# Editing a minibinder against a Caenorhabditis SXP/RAL-2 protein

A surface that mixes nonpolar and charged side chains poses a double problem: a binder must cover the greasy atoms without stranding a charge or meeting it with one of the same sign. The site studied here was such a surface, mostly helical, on the SXP/RAL-2 family protein Ani s 5-like cation-binding domain-containing protein from Caenorhabditis. All structures and binding outcomes below came from computation, not experiment.

Target sequence, possibly one domain of the protein: MKFLFLLATLLAIRVLADKPKLSEEKVDADLLALGLKQKTLDQINEYWHNYHKEMAAAELVEKVLQKKGIVEAMSERQHDLNTEFFSKLPEDQEEIYSKYVNEHLAAF

Starting minibinder, 76 residues: SEEFEKLRKIFKDTLDEIDELIDGNPNYSPETKEELHRLIKELGKKMDEYFDDPDGVDFDKIEDLQEQLKELKINN

Co-folded model of the target and the binder:
Amino acid sequence: MKFLFLLATLLAIRVLADKPKLSEEKVDADLLALGLKQKTLDQINEYWHNYHKEMAAAELVEKVLQKKGIVEAMSERQHDLNTEFFSKLPEDQEEIYSKYVNEHLAAF
Amino acid sequence: SEEFEKLRKIFKDTLDEIDELIDGNPNYSPETKEELHRLIKELGKKMDEYFDDPDGVDFDKIEDLQEQLKELKINN
């Protein structure tokens, strides 16, 4: 059991380390070509970086404490932060990003 | 970040509650209580290091401390 659990964990890590369907470099280049400004791209990338760090921290705290609800609460909070962040983008810039993401949902 | 500091407070407050539960549990020997408090203090230190610098943390050590706590049946 312990050996099989470790092996399954290593395989999951290897799959996550595989190249995604769309590389970050291609997504960035496509968005710039569609008229996204570099400043907006940097803001969006920083936003997602912070999102992932904060979700990972919540997952670690919940795991270490064995205390339910921490990840769920962070997820609910992150939904509000997502709405707040994207509502502050210039409308034309947000439209470019939203359209691109919707057209490529399977790759994300 | 503000979200990180909220998580740090939740973590610290929860560990303080666990320390109190340990002290009040008559089923633990004094030696077991001492070892549980030591593990919790070390875990608290490692998690503070994580909150200070998430990229530089030894997750294997955190998992080891959590496993030692489970073996002492802290959640019974």

The binder's first helix lay against target E54, A57, A58, V61, V64, L65, M74, R77 and L81. Its second and third helices also met the target, chiefly from A57 to V64. Each mutant was made from the running best and compared with it, and edits were carried forward only when the prediction improved.

## 1. L7M and F11I

This mutant was predicted to reduce binding sharply. Binder L7 had rested on target A57, A58 and M74, and binder F11 on target V61, V64 and L65. The mutant could not be placed reliably on the target. Both replacements were nonpolar, which suggested that shape mattered as well as greasiness.

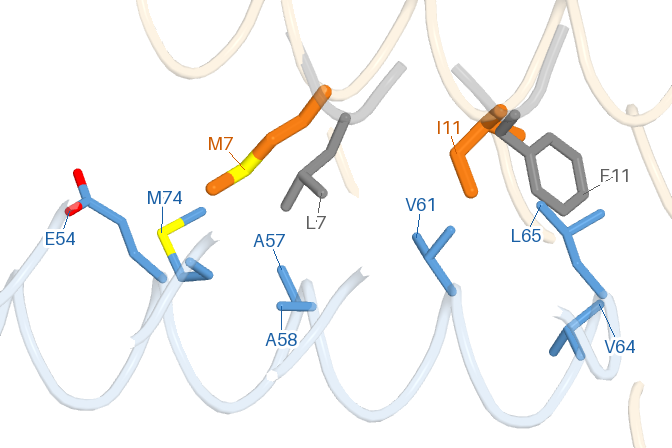
L7M and F11I overlaid on the earlier pose near target A57, M74 and V61, with old side chains gray, new ones orange and target residues blue. Only one of the repeated predictions is pictured each time, with dashes for its possible hydrogen bonds; a bond that most other predictions lack is treated as absent in the text.

## 2. F11I and K70Y

With these edits, the modelled binder held the target far more loosely. Binder K70 had only grazed target Q66, whereas F11 had covered a nonpolar patch. Again no dependable pose emerged. Suspicion fell on the shared F11I, though it was never tested alone.

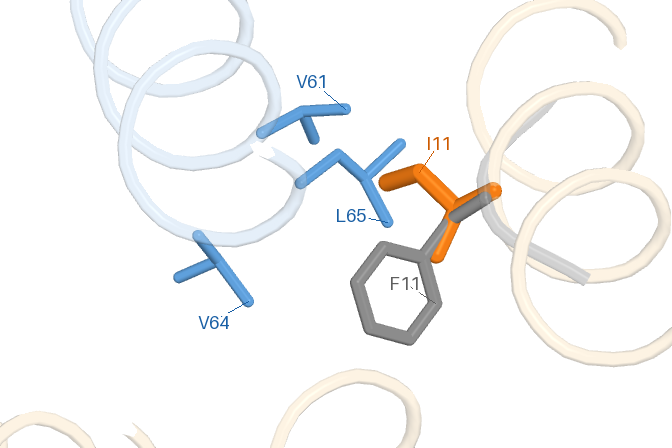
F11I overlaid on the earlier pose, beside target V61, V64 and L65.

## 3. T14K and L43V

The predicted effect of this pair was much weaker binding. Binder T14 had touched target L65 and binder L43 had touched target V64, but the mutant's placement was uncertain. Either a charge beside leucine or a shortened reach toward valine could have been responsible.

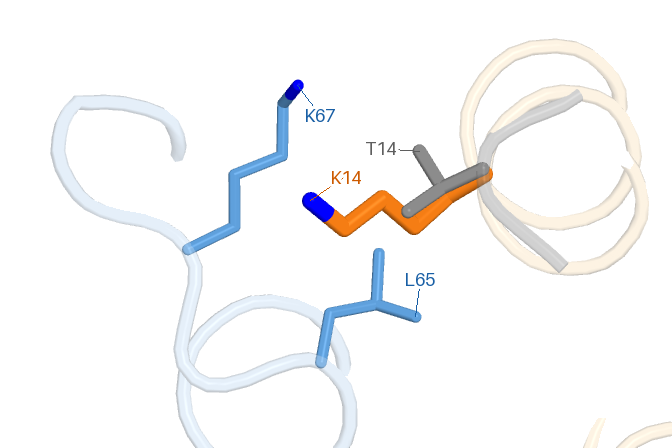
T14K overlaid on the earlier pose, beside target L65 and K67.

## 4. F11L and F51V

Modelled with the target, this mutant seemed a much weaker binder. Binder F11 and F51 had both leaned on target V61. With smaller aliphatic groups replacing the rings, no trustworthy complex was found, perhaps because that valine was left poorly covered.

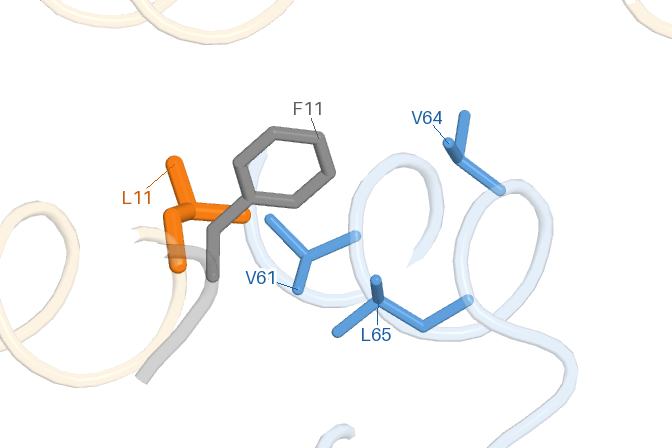
F11L overlaid on the earlier pose, beside target V61, V64 and L65.

## 5. E3N and K6L

These edits were predicted to enhance binding, and the mutant became the running best. Binder E3 had formed a salt bridge with target R77 while lying against E54, M74 and L81. N3 gave up the salt bridge and L81, but hydrogen-bonded to target E54 and R77 and still touched M74. Binder K6 had held a positive charge near R77, whereas L6 nestled against that arginine.

Asparagine's neutral amide can donate a hydrogen bond to an acid and accept one from a base. Relief of like-charge repulsion at both positions plausibly helped, although the two contributions could not be separated.

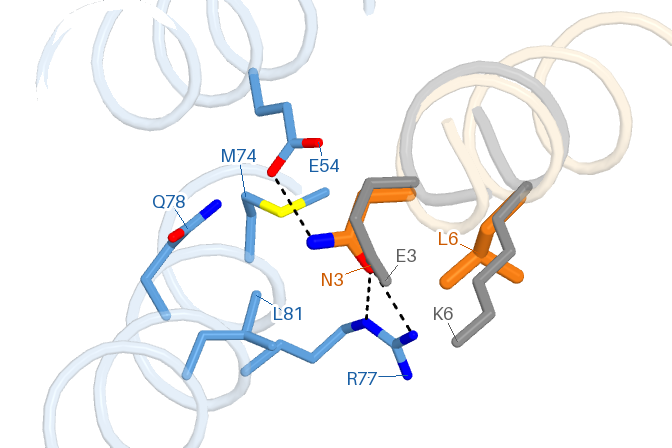
E3N and K6L among target E54, M74, R77, Q78 and L81.

## 6. E2K and M47Y

In the model, this mutant bound far more loosely and had no reliable pose. Binder E2 had brushed target R77, and binder M47 had lain against target L60. Lysine may have restored repulsion near the arginine, or the rigid tyrosine ring may have fitted poorly where flexible methionine had been.

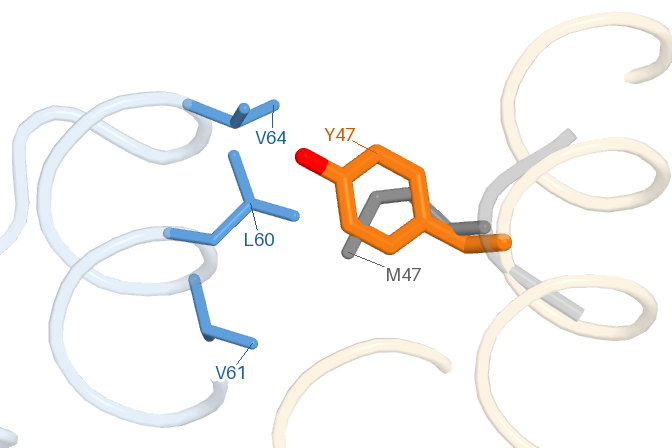
M47Y beside target L60, V61 and V64.

## 7. F11Y and L15K

The expected effect here was weaker binding. In the running best, binder F11 touched target V64 and L65, but Y11 kept only L65. Binder K15 lost the faint contact that L15 had made with L65. Both edits brought polar groups toward a nonpolar patch, a probable cost.

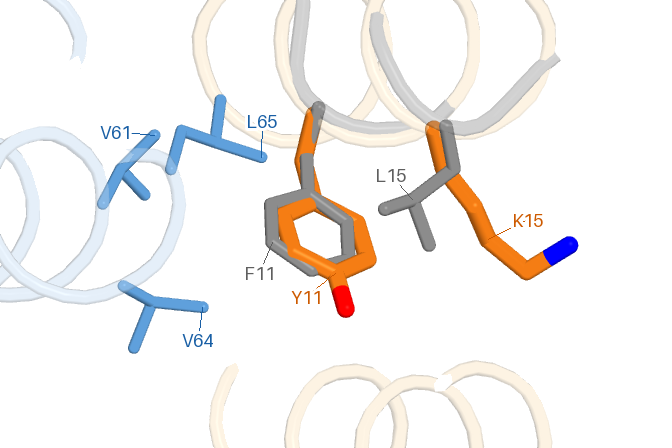
F11Y and L15K beside target V61, V64 and L65.

## 8. F4Y and L43F

The modelled mutant appeared to be a much weaker binder. Binder F4 had touched target K53, E54 and A57, and Y4 let go of K53. Binder F43 still met target V64, as leucine had, and binder T14 gained a hydrogen bond to target K67. These modest shifts did not explain so large a decline.

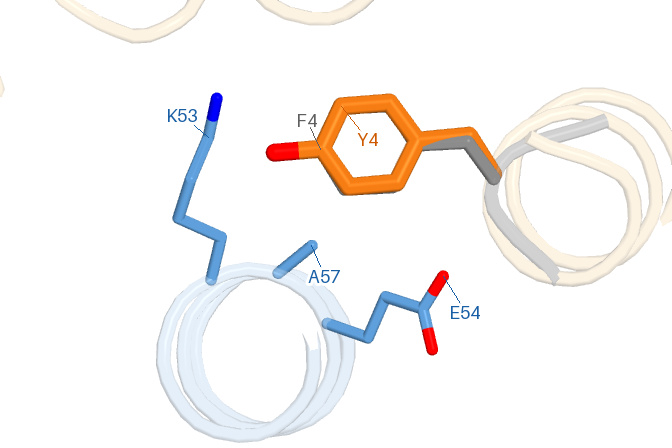
F4Y beside target K53, E54 and A57.

## 9. E2S and F59Q

This pair was predicted to do little to binding. Binder S2 lost the glancing contact of E2 with target R77, while binder Q59 met target L60 as phenylalanine had. Binder E63 gained contact with target K63, and binder Y50 lost its hydrogen bond to the backbone of target A57. Position 59 apparently did not require a ring.

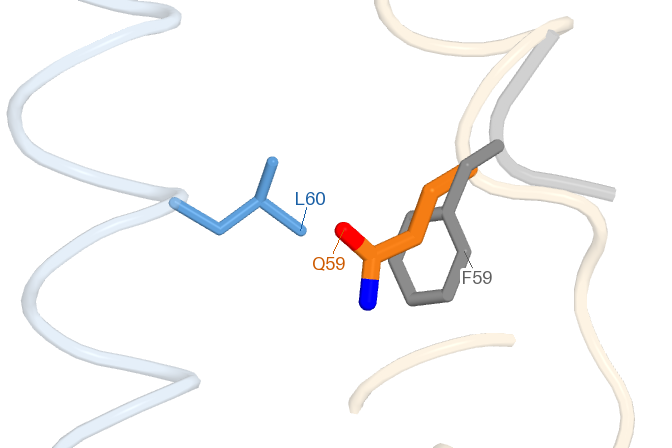
F59Q beside target L60.

## 10. I10L and N75Q

By prediction, this mutant bound much like the running best. Binder L10 settled against target I70, which I10 had only skimmed, and binder position 75 stayed clear of the target throughout. The added nonpolar contact brought no evident benefit.

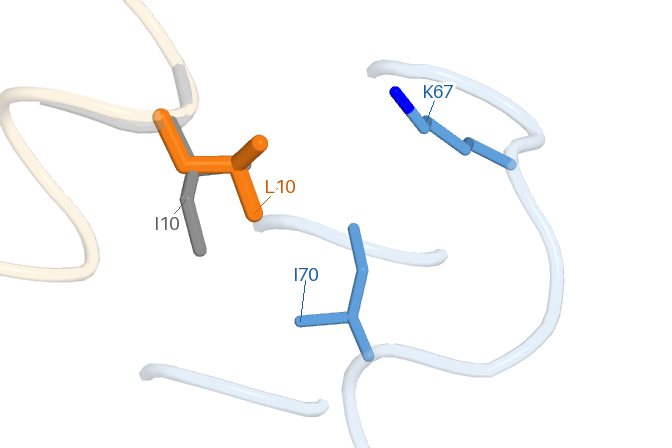
I10L beside target K67 and I70.

## 11. E2I and F11L

The computed result of these edits was weaker binding. Binder I2 grazed target R77 just as E2 had. Binder L11 kept target L65 but lost V64; elsewhere, binder L15 moved against L65 and binder F4 lost target K53. Since Y11 had also lost V64, phenylalanine seemed best shaped to span this patch.

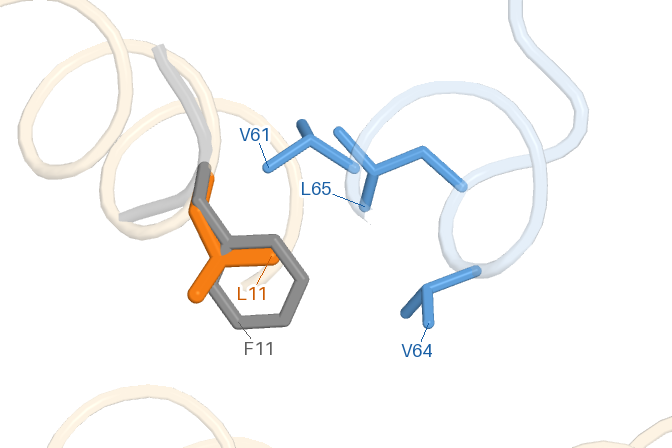
F11L beside target V61, V64 and L65.

## 12. N3W and L15M

In complex with the target, this mutant was modelled as a far weaker binder. Binder W3 traded the hydrogen bonds of N3 for a bond to the backbone of target E54, and spread across E54, A58, A73, M74 and R77. However, binder L6 lost target R77 and binder L7 lost target M74. Binder M15, like L15, scarcely reached target L65. The large indole may have gained its contacts by displacing its neighbors.

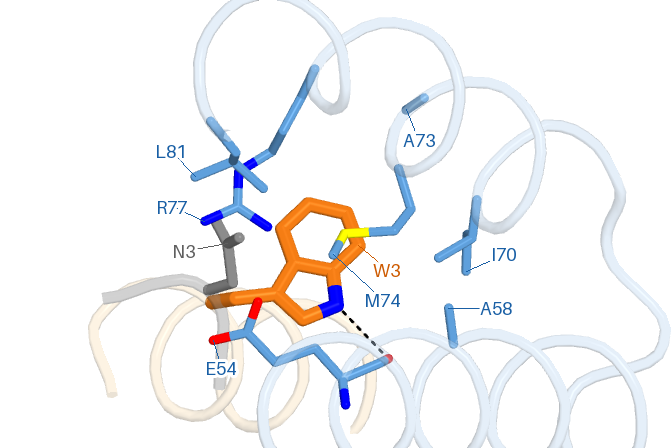
N3W among target E54, A58, I70, A73, M74, R77 and L81.

## 13. E2D and N3L

The prediction for this pair was a large reduction in binding. Binder L3 still touched target E54 and M74 but could not hydrogen-bond as N3 had. Binder D2 and L6 lost touch with target R77, and binder F4 with target K53. A branched hydrocarbon between charged groups may have been costly, though E2D could also have contributed.

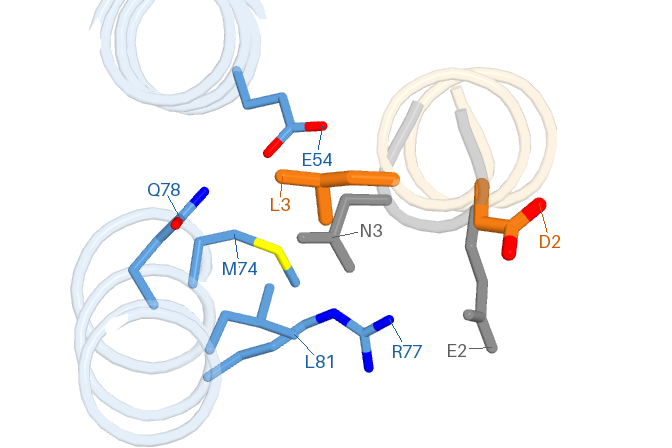
N3L and E2D near target E54, M74, R77, Q78 and L81.

## 14. N3P and F4I

This mutant was computed to bind about as tightly as the running best. Binder P3 kept target E54 and M74 without the hydrogen bonds of N3, and binder L6 lost target R77. Binder I4 retained only E54, giving up K53 and A57.

Lost hydrogen bonds alone therefore seemed insufficient to explain the previous mutant. Proline is compact and often fits the first turn of a helix, which may have distinguished it from leucine and tryptophan.

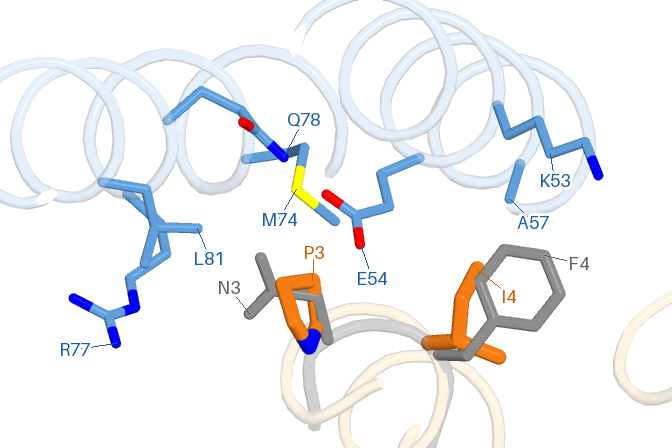
N3P and F4I near target K53, E54, A57, M74 and R77.

## 15. F4I and K61E

The predicted effect of these edits was stronger binding, and both entered the running best. Binder I4 again touched only target E54, while binder P54 took up contact with target K53, which F4 had released. Binder position 61 made no lasting contact as either lysine or glutamate.

The contacts did not clearly explain the gain. A more negative binder might have suited this lysine-rich site, but neither edit was isolated.

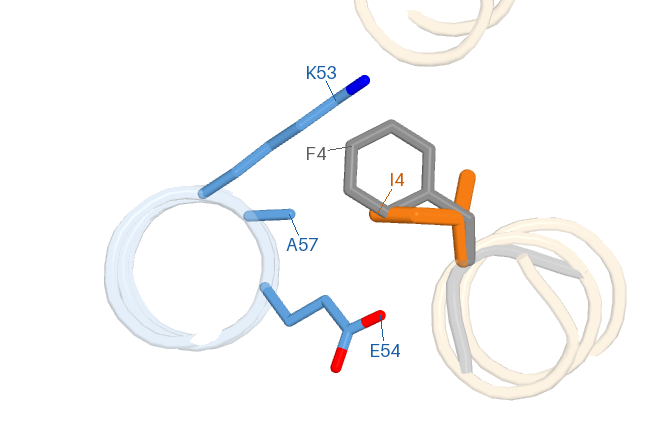
F4I beside target K53, E54 and A57.

## 16. S1T and L43N

With this pair, modelled binding became far looser. Binder T1 preserved the hydrogen bond of S1 to target E54, but binder N43 lost the leucine's contact with target V64. Binder F11 lost target V61, binder F59 lost target L60, and binder Q66 lost its hydrogen bond to the V64 backbone.

New contacts from binder I62, Q66 and L69, to target L60, K63 and V64 respectively, did not compensate. Removing a nonpolar partner from V64 was the more plausible cause.

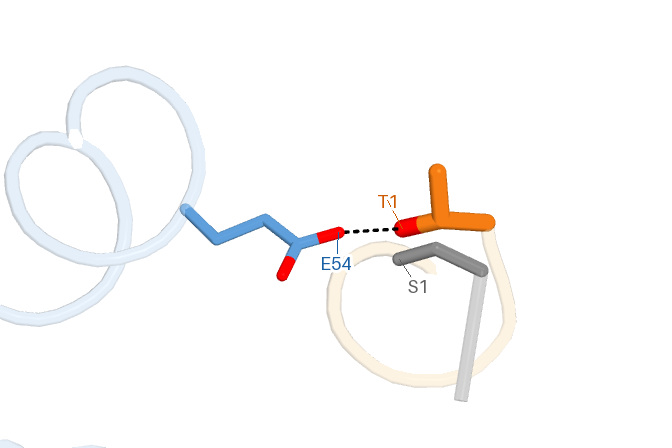
S1T beside target E54.

## 17. N3P and F59P

Once modelled, this mutant seemed no different as a binder. Binder P3 again kept target E54 and M74 without hydrogen bonds, and binder P59 retained target L60. Binder L6 lost target R77, binder Q66 lost its bond to the backbone of target K63, and binder E63 gained contact with K63. Both edited positions appeared to tolerate proline.

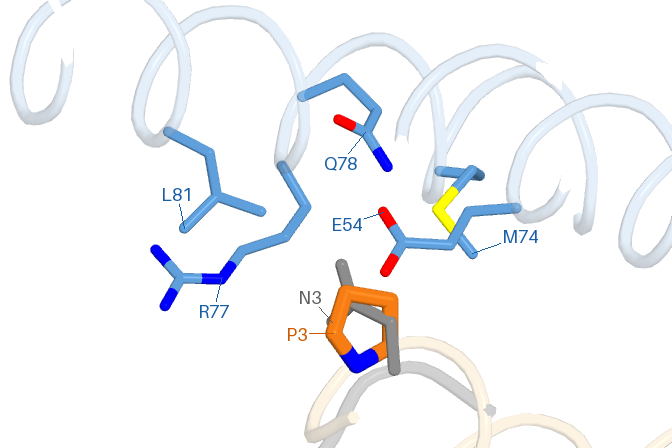
N3P near target E54, M74, R77, Q78 and L81.

## 18. T32V and K70Q

These edits were predicted to leave binding essentially unchanged. Binder position 32 stayed away from the target. Binder Q70 hydrogen-bonded to target Q66, which K70 had only brushed, but an exposed bond competes with water and may have added little.

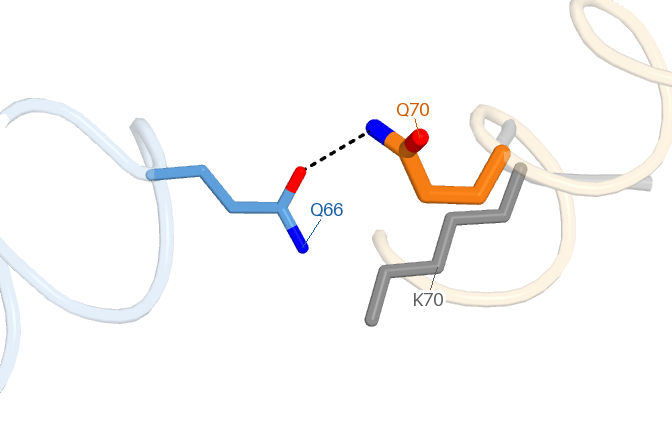
K70Q beside target Q66.

## What the predictions favored

The overall best was mutant 15, carrying E3N, F4I, K6L and K61E. It had a confidently modelled interface and was predicted to bind far better than the starting design.

Final sequence: SENIELLRKIFKDTLDEIDELIDGNPNYSPETKEELHRLIKELGKKMDEYFDDPDGVDFDEIEDLQEQLKELKINN

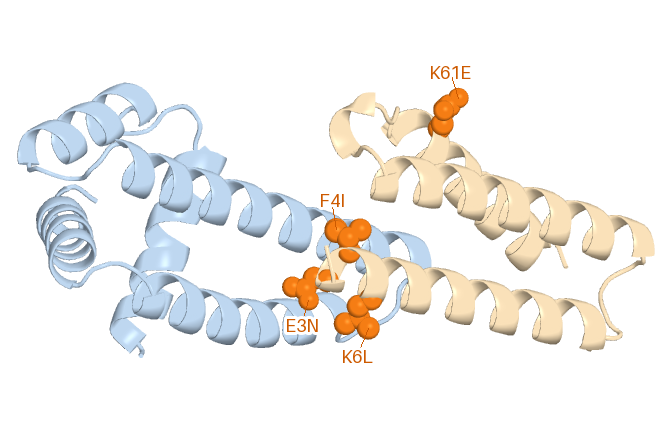
The final complex, with the target pale blue, the binder pale orange and side chains that differ from the start as orange spheres.

The predictions favored close nonpolar cover for the target's central stretch: binder L7 on A57, A58 and M74, F11 and F51 on V61, T14 on L65, L43 on V64, and M47 on L60. Binder Y50 and Q66, never edited, added hydrogen bonds to the target backbone. Every mutant replacing F11 or L43 fared worse, although each carried a second edit, so phenylalanine and leucine remained the preferred choices.

Near target E54 and R77, the models favored a compact, neutral residue at binder position 3, either asparagine or proline, with leucine at 6. Isoleucine sufficed at 4 and was accompanied by glutamate at 61, while position 59 was permissive. The changes to avoid, by these predictions, were positive charge beside target R77, leucine or tryptophan at binder position 3, and polar groups or altered shapes against target V61, V64 and L65.